# Substitutions in a nanobody against a cell division protein

Target, a cell division protein: MNTFDKVKQIAEANKEGFTISLLDFQTPKNGYCVAMKMTQDSFGDEGLKRVIEIAKQSTYVVGGWYDNQSKRFYYDCVMIVEELQAALSLGRANEQLAIFDIGNANVIEL

Starting nanobody, numbered sequentially: QVQLQESGGGLVQAGGSLRLSCAASGSLSSLNVMGWYRQAPGKQREFVAISYADVTESAGSVKGRFTISRDNAKNTVYLQMNSLEPEDTAVYYCNVDKPLSHYWGQGTQVTVSA

Predicted starting complex, target first:
Amino acid sequence: MNTFDKVKQIAEANKEGFTISLLDFQTPKNGYCVAMKMTQDSFGDEGLKRVIEIAKQSTYVVGGWYDNQSKRFYYDCVMIVEELQAALSLGRANEQLAIFDIGNANVIEL
Amino acid sequence: QVQLQESGGGLVQAGGSLRLSCAASGSLSSLNVMGWYRQAPGKQREFVAISYADVTESAGSVKGRFTISRDNAKNTVYLQMNSLEPEDTAVYYCNVDKPLSHYWGQGTQVTVSA
Repeated sequence: MNTFDKVKQIAEANKEGFTISLLDFQTPKNGYCVAMKMTQDSFGDEGLKRVIEIAKQSTYVVGGWYDNQSKRFYYDCVMIVEELQAALSLGRANEQLAIFDIGNANVIEL
Repeated sequence: QVQLQESGGGLVQAGGSLRLSCAASGSLSSLNVMGWYRQAPGKQREFVAISYADVTESAGSVKGRFTISRDNAKNTVYLQMNSLEPEDTAVYYCNVDKPLSHYWGQGTQVTVSA
């Protein structure tokens, strides 16, 4: 099963949201998730292909969620940042509305 | 698999300047997040500056005085530190964030005397 098929399978099983490493297909256990602006509005199969290519050149982390209103699966290339103030700064620089604290399963609004 | 080597620290008088360098071994792209952090004695390590792609961000306490820059051909990130203050005294660490590993250098001491 190639990377695209594996991520899509995980996404379909996790419509409320997922974050995985492309190196081991596991969810990172700690850190702050910050989505890259450059993958903003990436959805569907073409969006996933683009996000995977960007992630393979950078963080190797992909996330996504299904939006019931638009009926689209959105995907992101994700930065995993260890330090909170760095994550907040990057989230604002990437025009994100929120970042995610993995260890506490908590959304931090910006 | 990534090794980081900082250099450029030292003793400097207040108002002076230093340029820190961090050379990374291994394959990195401009989309990898690299940054500088610092830790003063008895304090927690704090964010100083971050770079990825053409984006840079600095902590508020150093904004306007410290500038991060990056030479992707050399896999090297720099921290230009101007108008140094005694409060900037710390060990400065270079970092590369990757999904399975956060790679840290050994640190370089910066000491700013009054």

All structures and binding effects are computed rather than measured, and may be mistaken.

## N32→Y, I50→L, Y52→R

Problem: Binder N32 hydrogen-bonds to the target's S58 backbone, I50 touches target L90, and Y52 contacts target M36, M79, L90 and N94. What do these substitutions do?

Solution: Predicted binding is much weaker, so the starting design remains the template, the best design so far. No reliable pose emerges, but charged arginine may suit this largely nonpolar patch poorly.

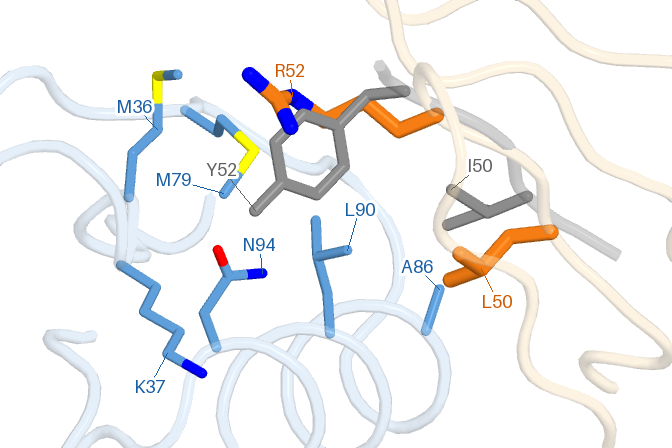
Y52→R and I50→L appear with old side chains gray, new ones orange, and target residues including M36, L90 and N94 blue. Dashes in these pictures mark polar contacts in a single prediction; the text follows the consensus of the predictions, so the two can differ.

## L31→K, V33→T

Problem: Binder L31 lies against target M38, Q57 and S58, and V33 against target M79. How do more polar replacements fare?

Solution: Predicted binding is reduced. The pose is uncertain, though both target methionines plausibly prefer nonpolar partners.

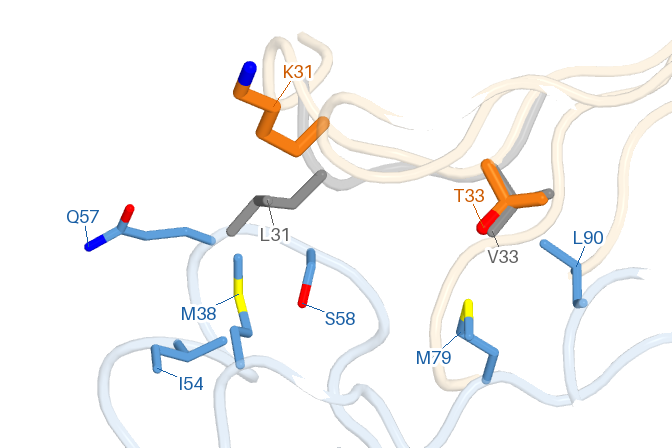
L31→K and V33→T are overlaid on the earlier pose near target M38 and M79.

## L31→N, I50→T, D97→T

Problem: Binder L31 meets target M38, Q57 and S58, I50 meets target L90, and D97 grazes target I80 through E82. What follows?

Solution: Predicted binding is greatly reduced. No dependable pose results, perhaps because two hydrophobic contacts turn polar.

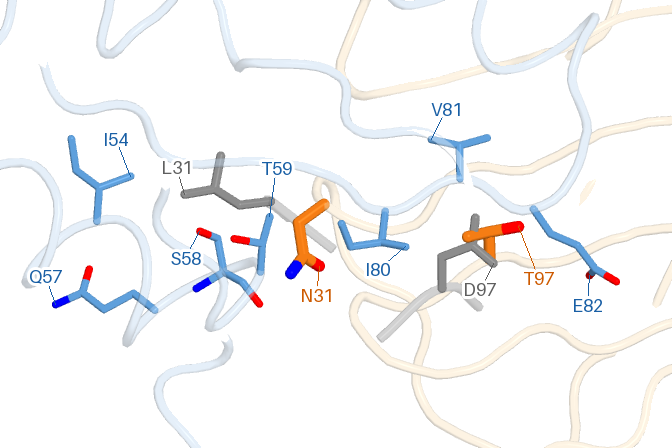
L31→N and D97→T appear near target Q57 and I80.

## N32→S, L100→A, H102→Y

Problem: Binder N32 bonds to the target's S58 backbone, L100 touches target L23, and H102 touches target I80 and E82. How does this variant compare?

Solution: Its predicted binding is weaker. Without a trustworthy pose, the cause stays open.

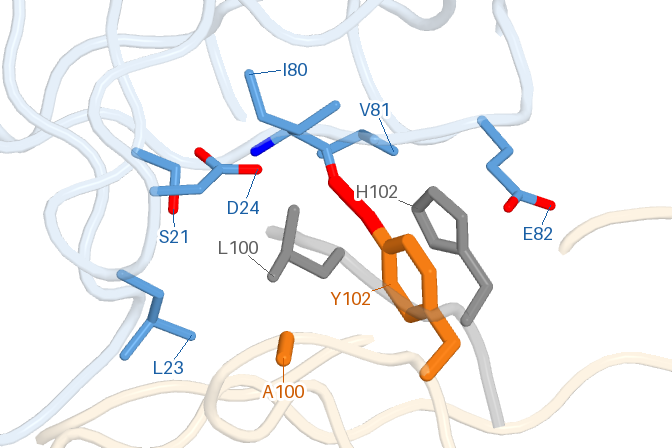
H102→Y and L100→A appear near target L23, I80 and E82.

## S29→K, I50→M

Problem: Binder S29 hydrogen-bonds to the target's Q57 backbone, and I50 rests on target L90. What do longer side chains do?

Solution: Predicted binding is stronger, and this variant becomes the template. K29 leans on target Q57, and M50 keeps the L90 contact. The pose shifts, and binder H102 gains a hydrogen bond to the target's I80 backbone, which may outweigh packing lost elsewhere.

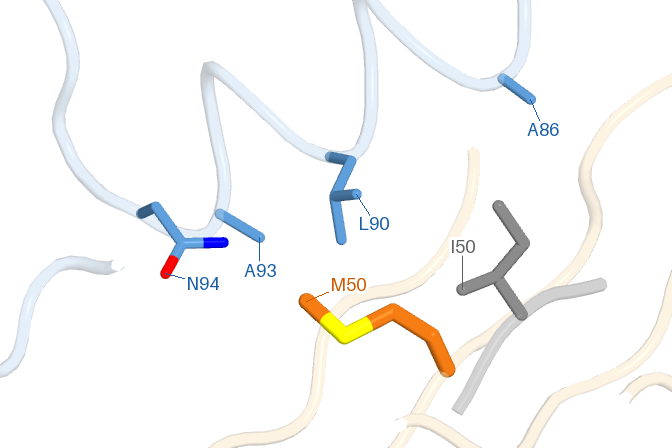
I50→M appears beside target L90.

## N32→S, V55→I, H102→M

Problem: Binder N32 grazes target S58, V55 has no stable contact, and H102 bonds to the target's I80 backbone. What happens on replacing them?

Solution: Predicted binding is reduced. S32 grazes target Q57, I55 reaches target M38, and M102 meets target V81. Methionine cannot reproduce histidine's hydrogen bond, which may matter in this template.

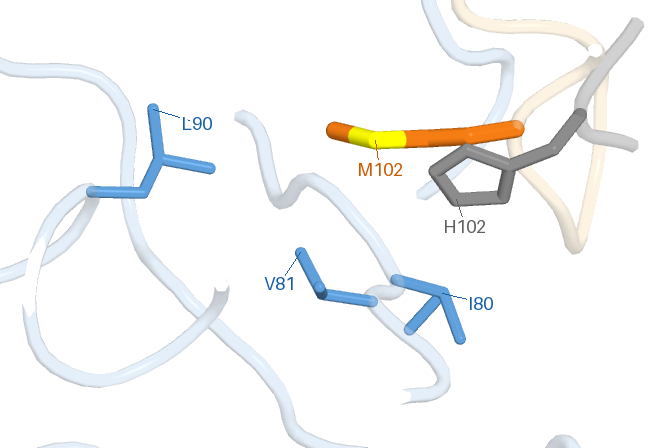
H102→M appears with target I80 and V81.

## M50→I, E57→D

Problem: Binder M50 contacts target L90, and E57 skims target A93. What does shortening both do?

Solution: The result is weaker predicted binding. I50 touches target A86 and L90, and D57 hydrogen-bonds to target S89. The pose moves and binder H102 loses its backbone bond, a possible cause.

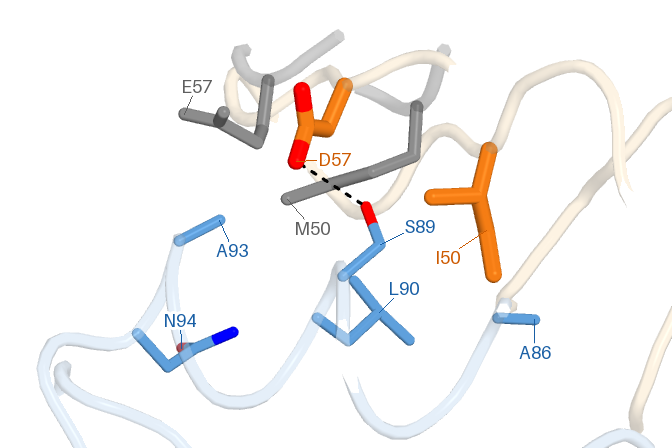
M50→I and E57→D appear with target A86, S89 and L90.

## L31→Y, S58→L

Problem: Binder L31 sits against target M38 and Q57, while binder S58 has no lasting contact. How do larger residues fare?

Solution: Predicted binding is far weaker. The pose is unresolved, but tyrosine may be too bulky for the leucine's site.

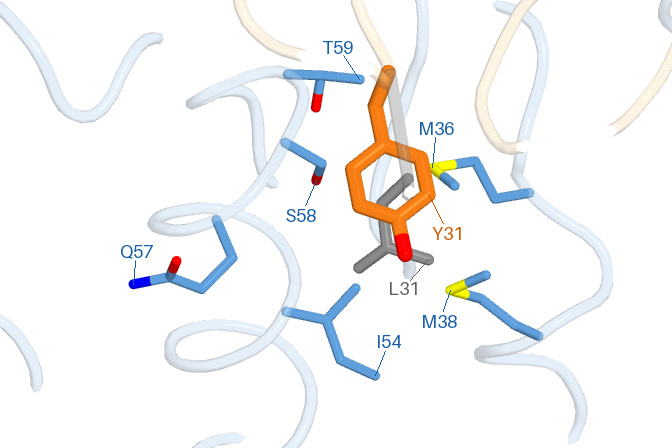
L31→Y appears near target M38 and Q57.

## D97→E, P99→G, L100→A

Problem: In the binder's CDR3 loop, D97 grazes target M79 and I80, P99 touches target T59 and Y60, and L100 touches target S21. What does reshaping the loop do?

Solution: Predicted binding is improved, and all three substitutions enter the template. E97 lies against target T59, M79 and I80 and hydrogen-bonds to the I80 backbone. G99 forms a backbone hydrogen bond with target T59, and A100 meets target P28 and I80. Longer reach at 97, with smaller neighbors, may seat the loop closer.

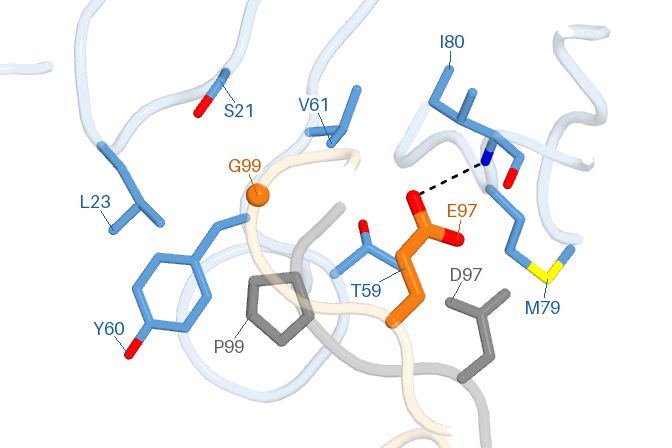
D97→E and P99→G appear with target T59, M79 and I80.

## Y52→F, A100→S

Problem: Binder Y52 touches target M36 and M38 and hydrogen-bonds to target N94, while A100 touches target P28 and I80. What if one loses a hydroxyl and the other gains one?

Solution: Predicted binding is sharply reduced, with no reliable pose. Phenylalanine cannot make the N94 bond, and serine puts polarity against nonpolar partners. Either could be responsible.

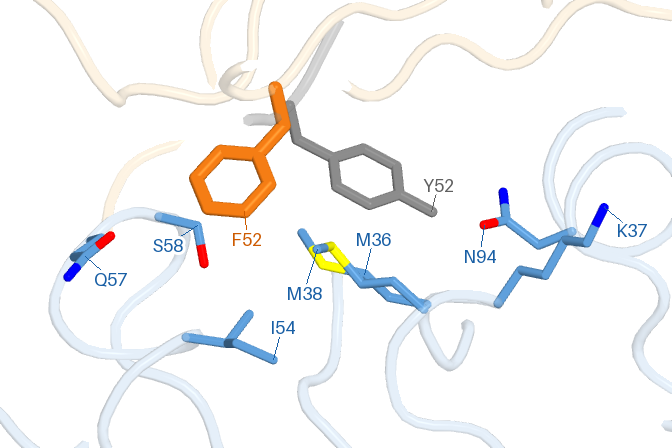
Y52→F appears with target M36, M38 and N94.

## S58→T, E97→S

Problem: Binder S58 lacks a consistent partner, whereas E97 engages target T59, M79 and I80. How does this pair of substitutions fare?

Solution: Much weaker predicted binding follows. T58 still has no partner, S97 only brushes target I80, and binder A100 loses its I80 contact. Serine is probably too short.

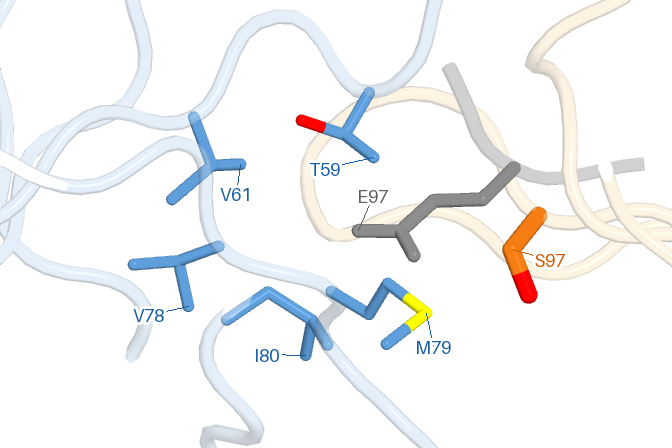
E97→S appears with target T59, M79 and I80.

## V33→K, H102→M

Problem: Binder V33 touches target S58 and T59, while H102 touches target E82 and bonds to the I80 backbone. What is the effect?

Solution: Predicted binding is far weaker. No pose is convincing, though burying a long, charged lysine could be costly.

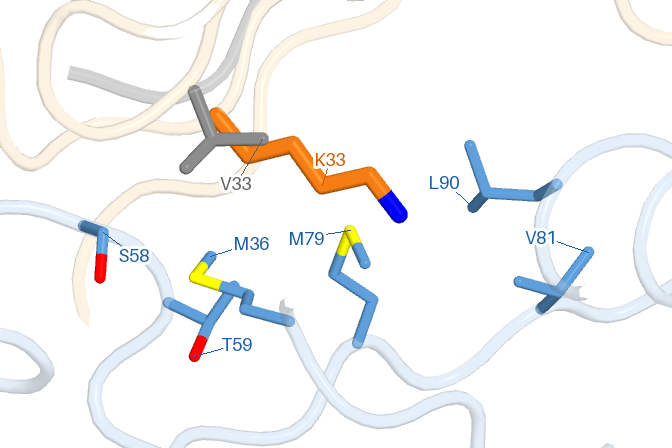
V33→K is overlaid on the earlier pose near target S58, T59 and M79.

## E97→Y, H102→S

Problem: Binder E97 contacts target T59, M79 and I80, and H102 contacts target E82. Both hydrogen-bond to the I80 backbone. What does replacing both do?

Solution: Predicted binding is much stronger, giving a new template. Y97 keeps the backbone bond and rests against target T59 and M79, while S102 makes no regular contact. An aromatic ring probably suits this partly nonpolar surface better than a carboxylate, although neither substitution is tested alone.

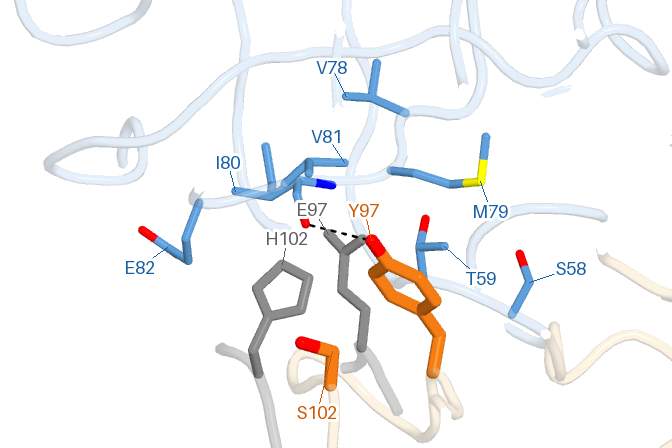
E97→Y and H102→S appear with target T59, M79, I80 and E82.

## N32→S, E57→M

Problem: Binder N32 now bonds to the target's Q57 backbone, and E57 forms a salt bridge with target K37. What changes?

Solution: Predicted binding is essentially unchanged, and the template stays. S32 only grazes target Q57, while M57 settles against target A93 and N94. New packing may offset the lost polar contacts.

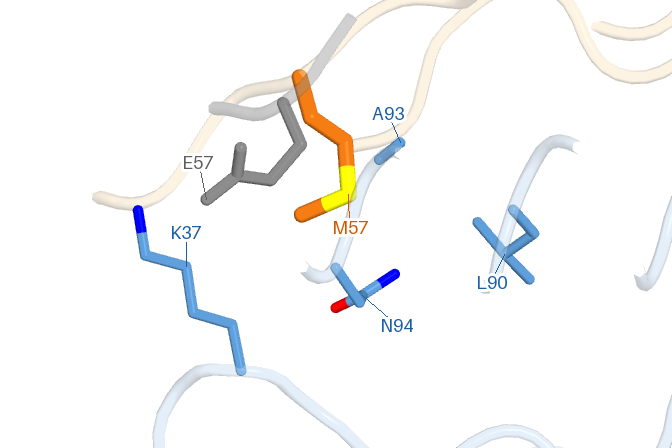
E57→M appears with target K37, A93 and N94.

## N32→S, V33→I, G99→Q

Problem: Binder N32 bonds to the target's Q57 backbone, V33 skims target M36 and M79, and G99 skims target S58 through Y60. How does the variant fare?

Solution: Predicted binding is reduced. I33 packs against target M36, S58 and M79, and S32 and Q99 make backbone bonds to target Q57 and S58, respectively. Binder Y52 loses a bond to the target's M38 backbone, but the contacts do not clearly explain the result.

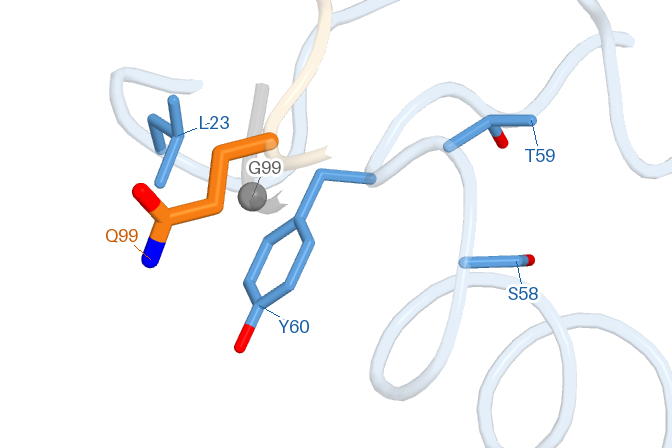
G99→Q appears with target S58, T59 and Y60.

## Y97→F, G99→Q

Problem: Binder Y97 touches target T59 and M79 and bonds to the I80 backbone, while G99 brushes target S58 through Y60. What follows from changing both?

Solution: Predicted binding is about the same, so the template is kept. F97 meets target M79 and V81, while Q99 touches target Y60 and bonds backbone to backbone with target S58. The ring at 97 may matter more than its hydroxyl, unless Q99 compensates.

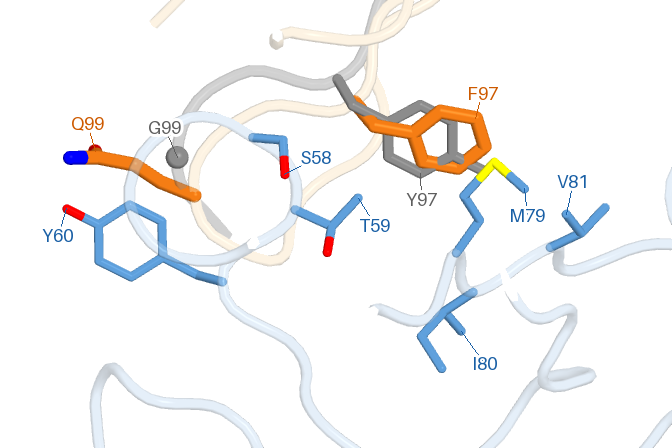
Y97→F and G99→Q appear with target Y60, M79 and V81.

## M50→I, A53→G

Problem: Binder M50 now rests on target M79, and A53 grazes target M38. What do these CDR2 substitutions do?

Solution: Predicted binding is improved, and both are kept. I50 touches target L90, G53 has no stable contact, and binder Y52 gains hydrogen bonds to target N94 and the K37 backbone. Glycine may let the loop settle. Since M50→I earlier accompanied a loss, its value seems to depend on context.

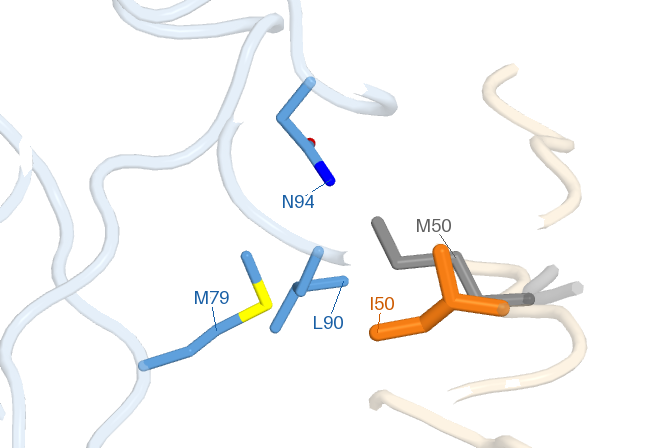
M50→I appears with target M79, L90 and N94.

## The resulting design

The best design overall carries S29→K, A53→G, D97→Y, P99→G, L100→A and H102→S, and its predicted binding is much stronger than the start's.

Final sequence: QVQLQESGGGLVQAGGSLRLSCAASGSLKSLNVMGWYRQAPGKQREFVAISYGDVTESAGSVKGRFTISRDNAKNTVYLQMNSLEPEDTAVYYCNVYKGASSYWGQGTQVTVSA

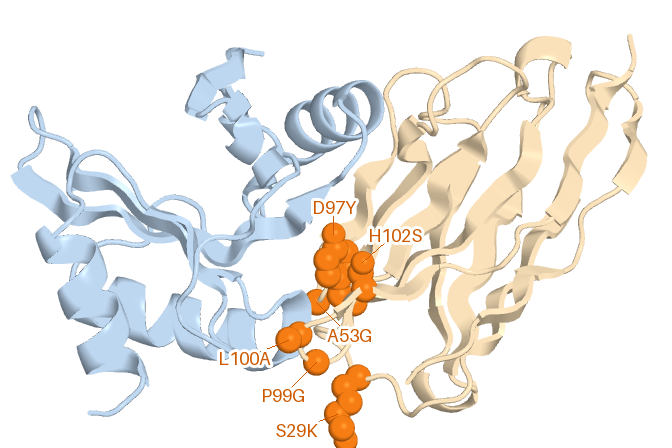
The final complex shows the target pale blue and the binder pale orange, with changed side chains as orange spheres.

## What this target wants

The predictions favor an aromatic residue at binder position 97, beside target T59 and the strand around I80, and tyrosine at 52, covering target M36, M38 and M79 while bonding to N94. They also favor moderately sized nonpolar residues: leucine at 31, valine at 33, and isoleucine or methionine at 50. Small residues at 53, 99 and 100 accompany gains, though only in combinations. Binder framework residues Y37, Q44, R45 and F47 complete the modelled interface along target E83 to A93.

The predictions disfavor variants with positive charge at 31, 33 or 52, asparagine or tyrosine at 31, a short polar residue at 97, or Y52→F paired with A100→S. Each comes with other substitutions, so these preferences remain inferences.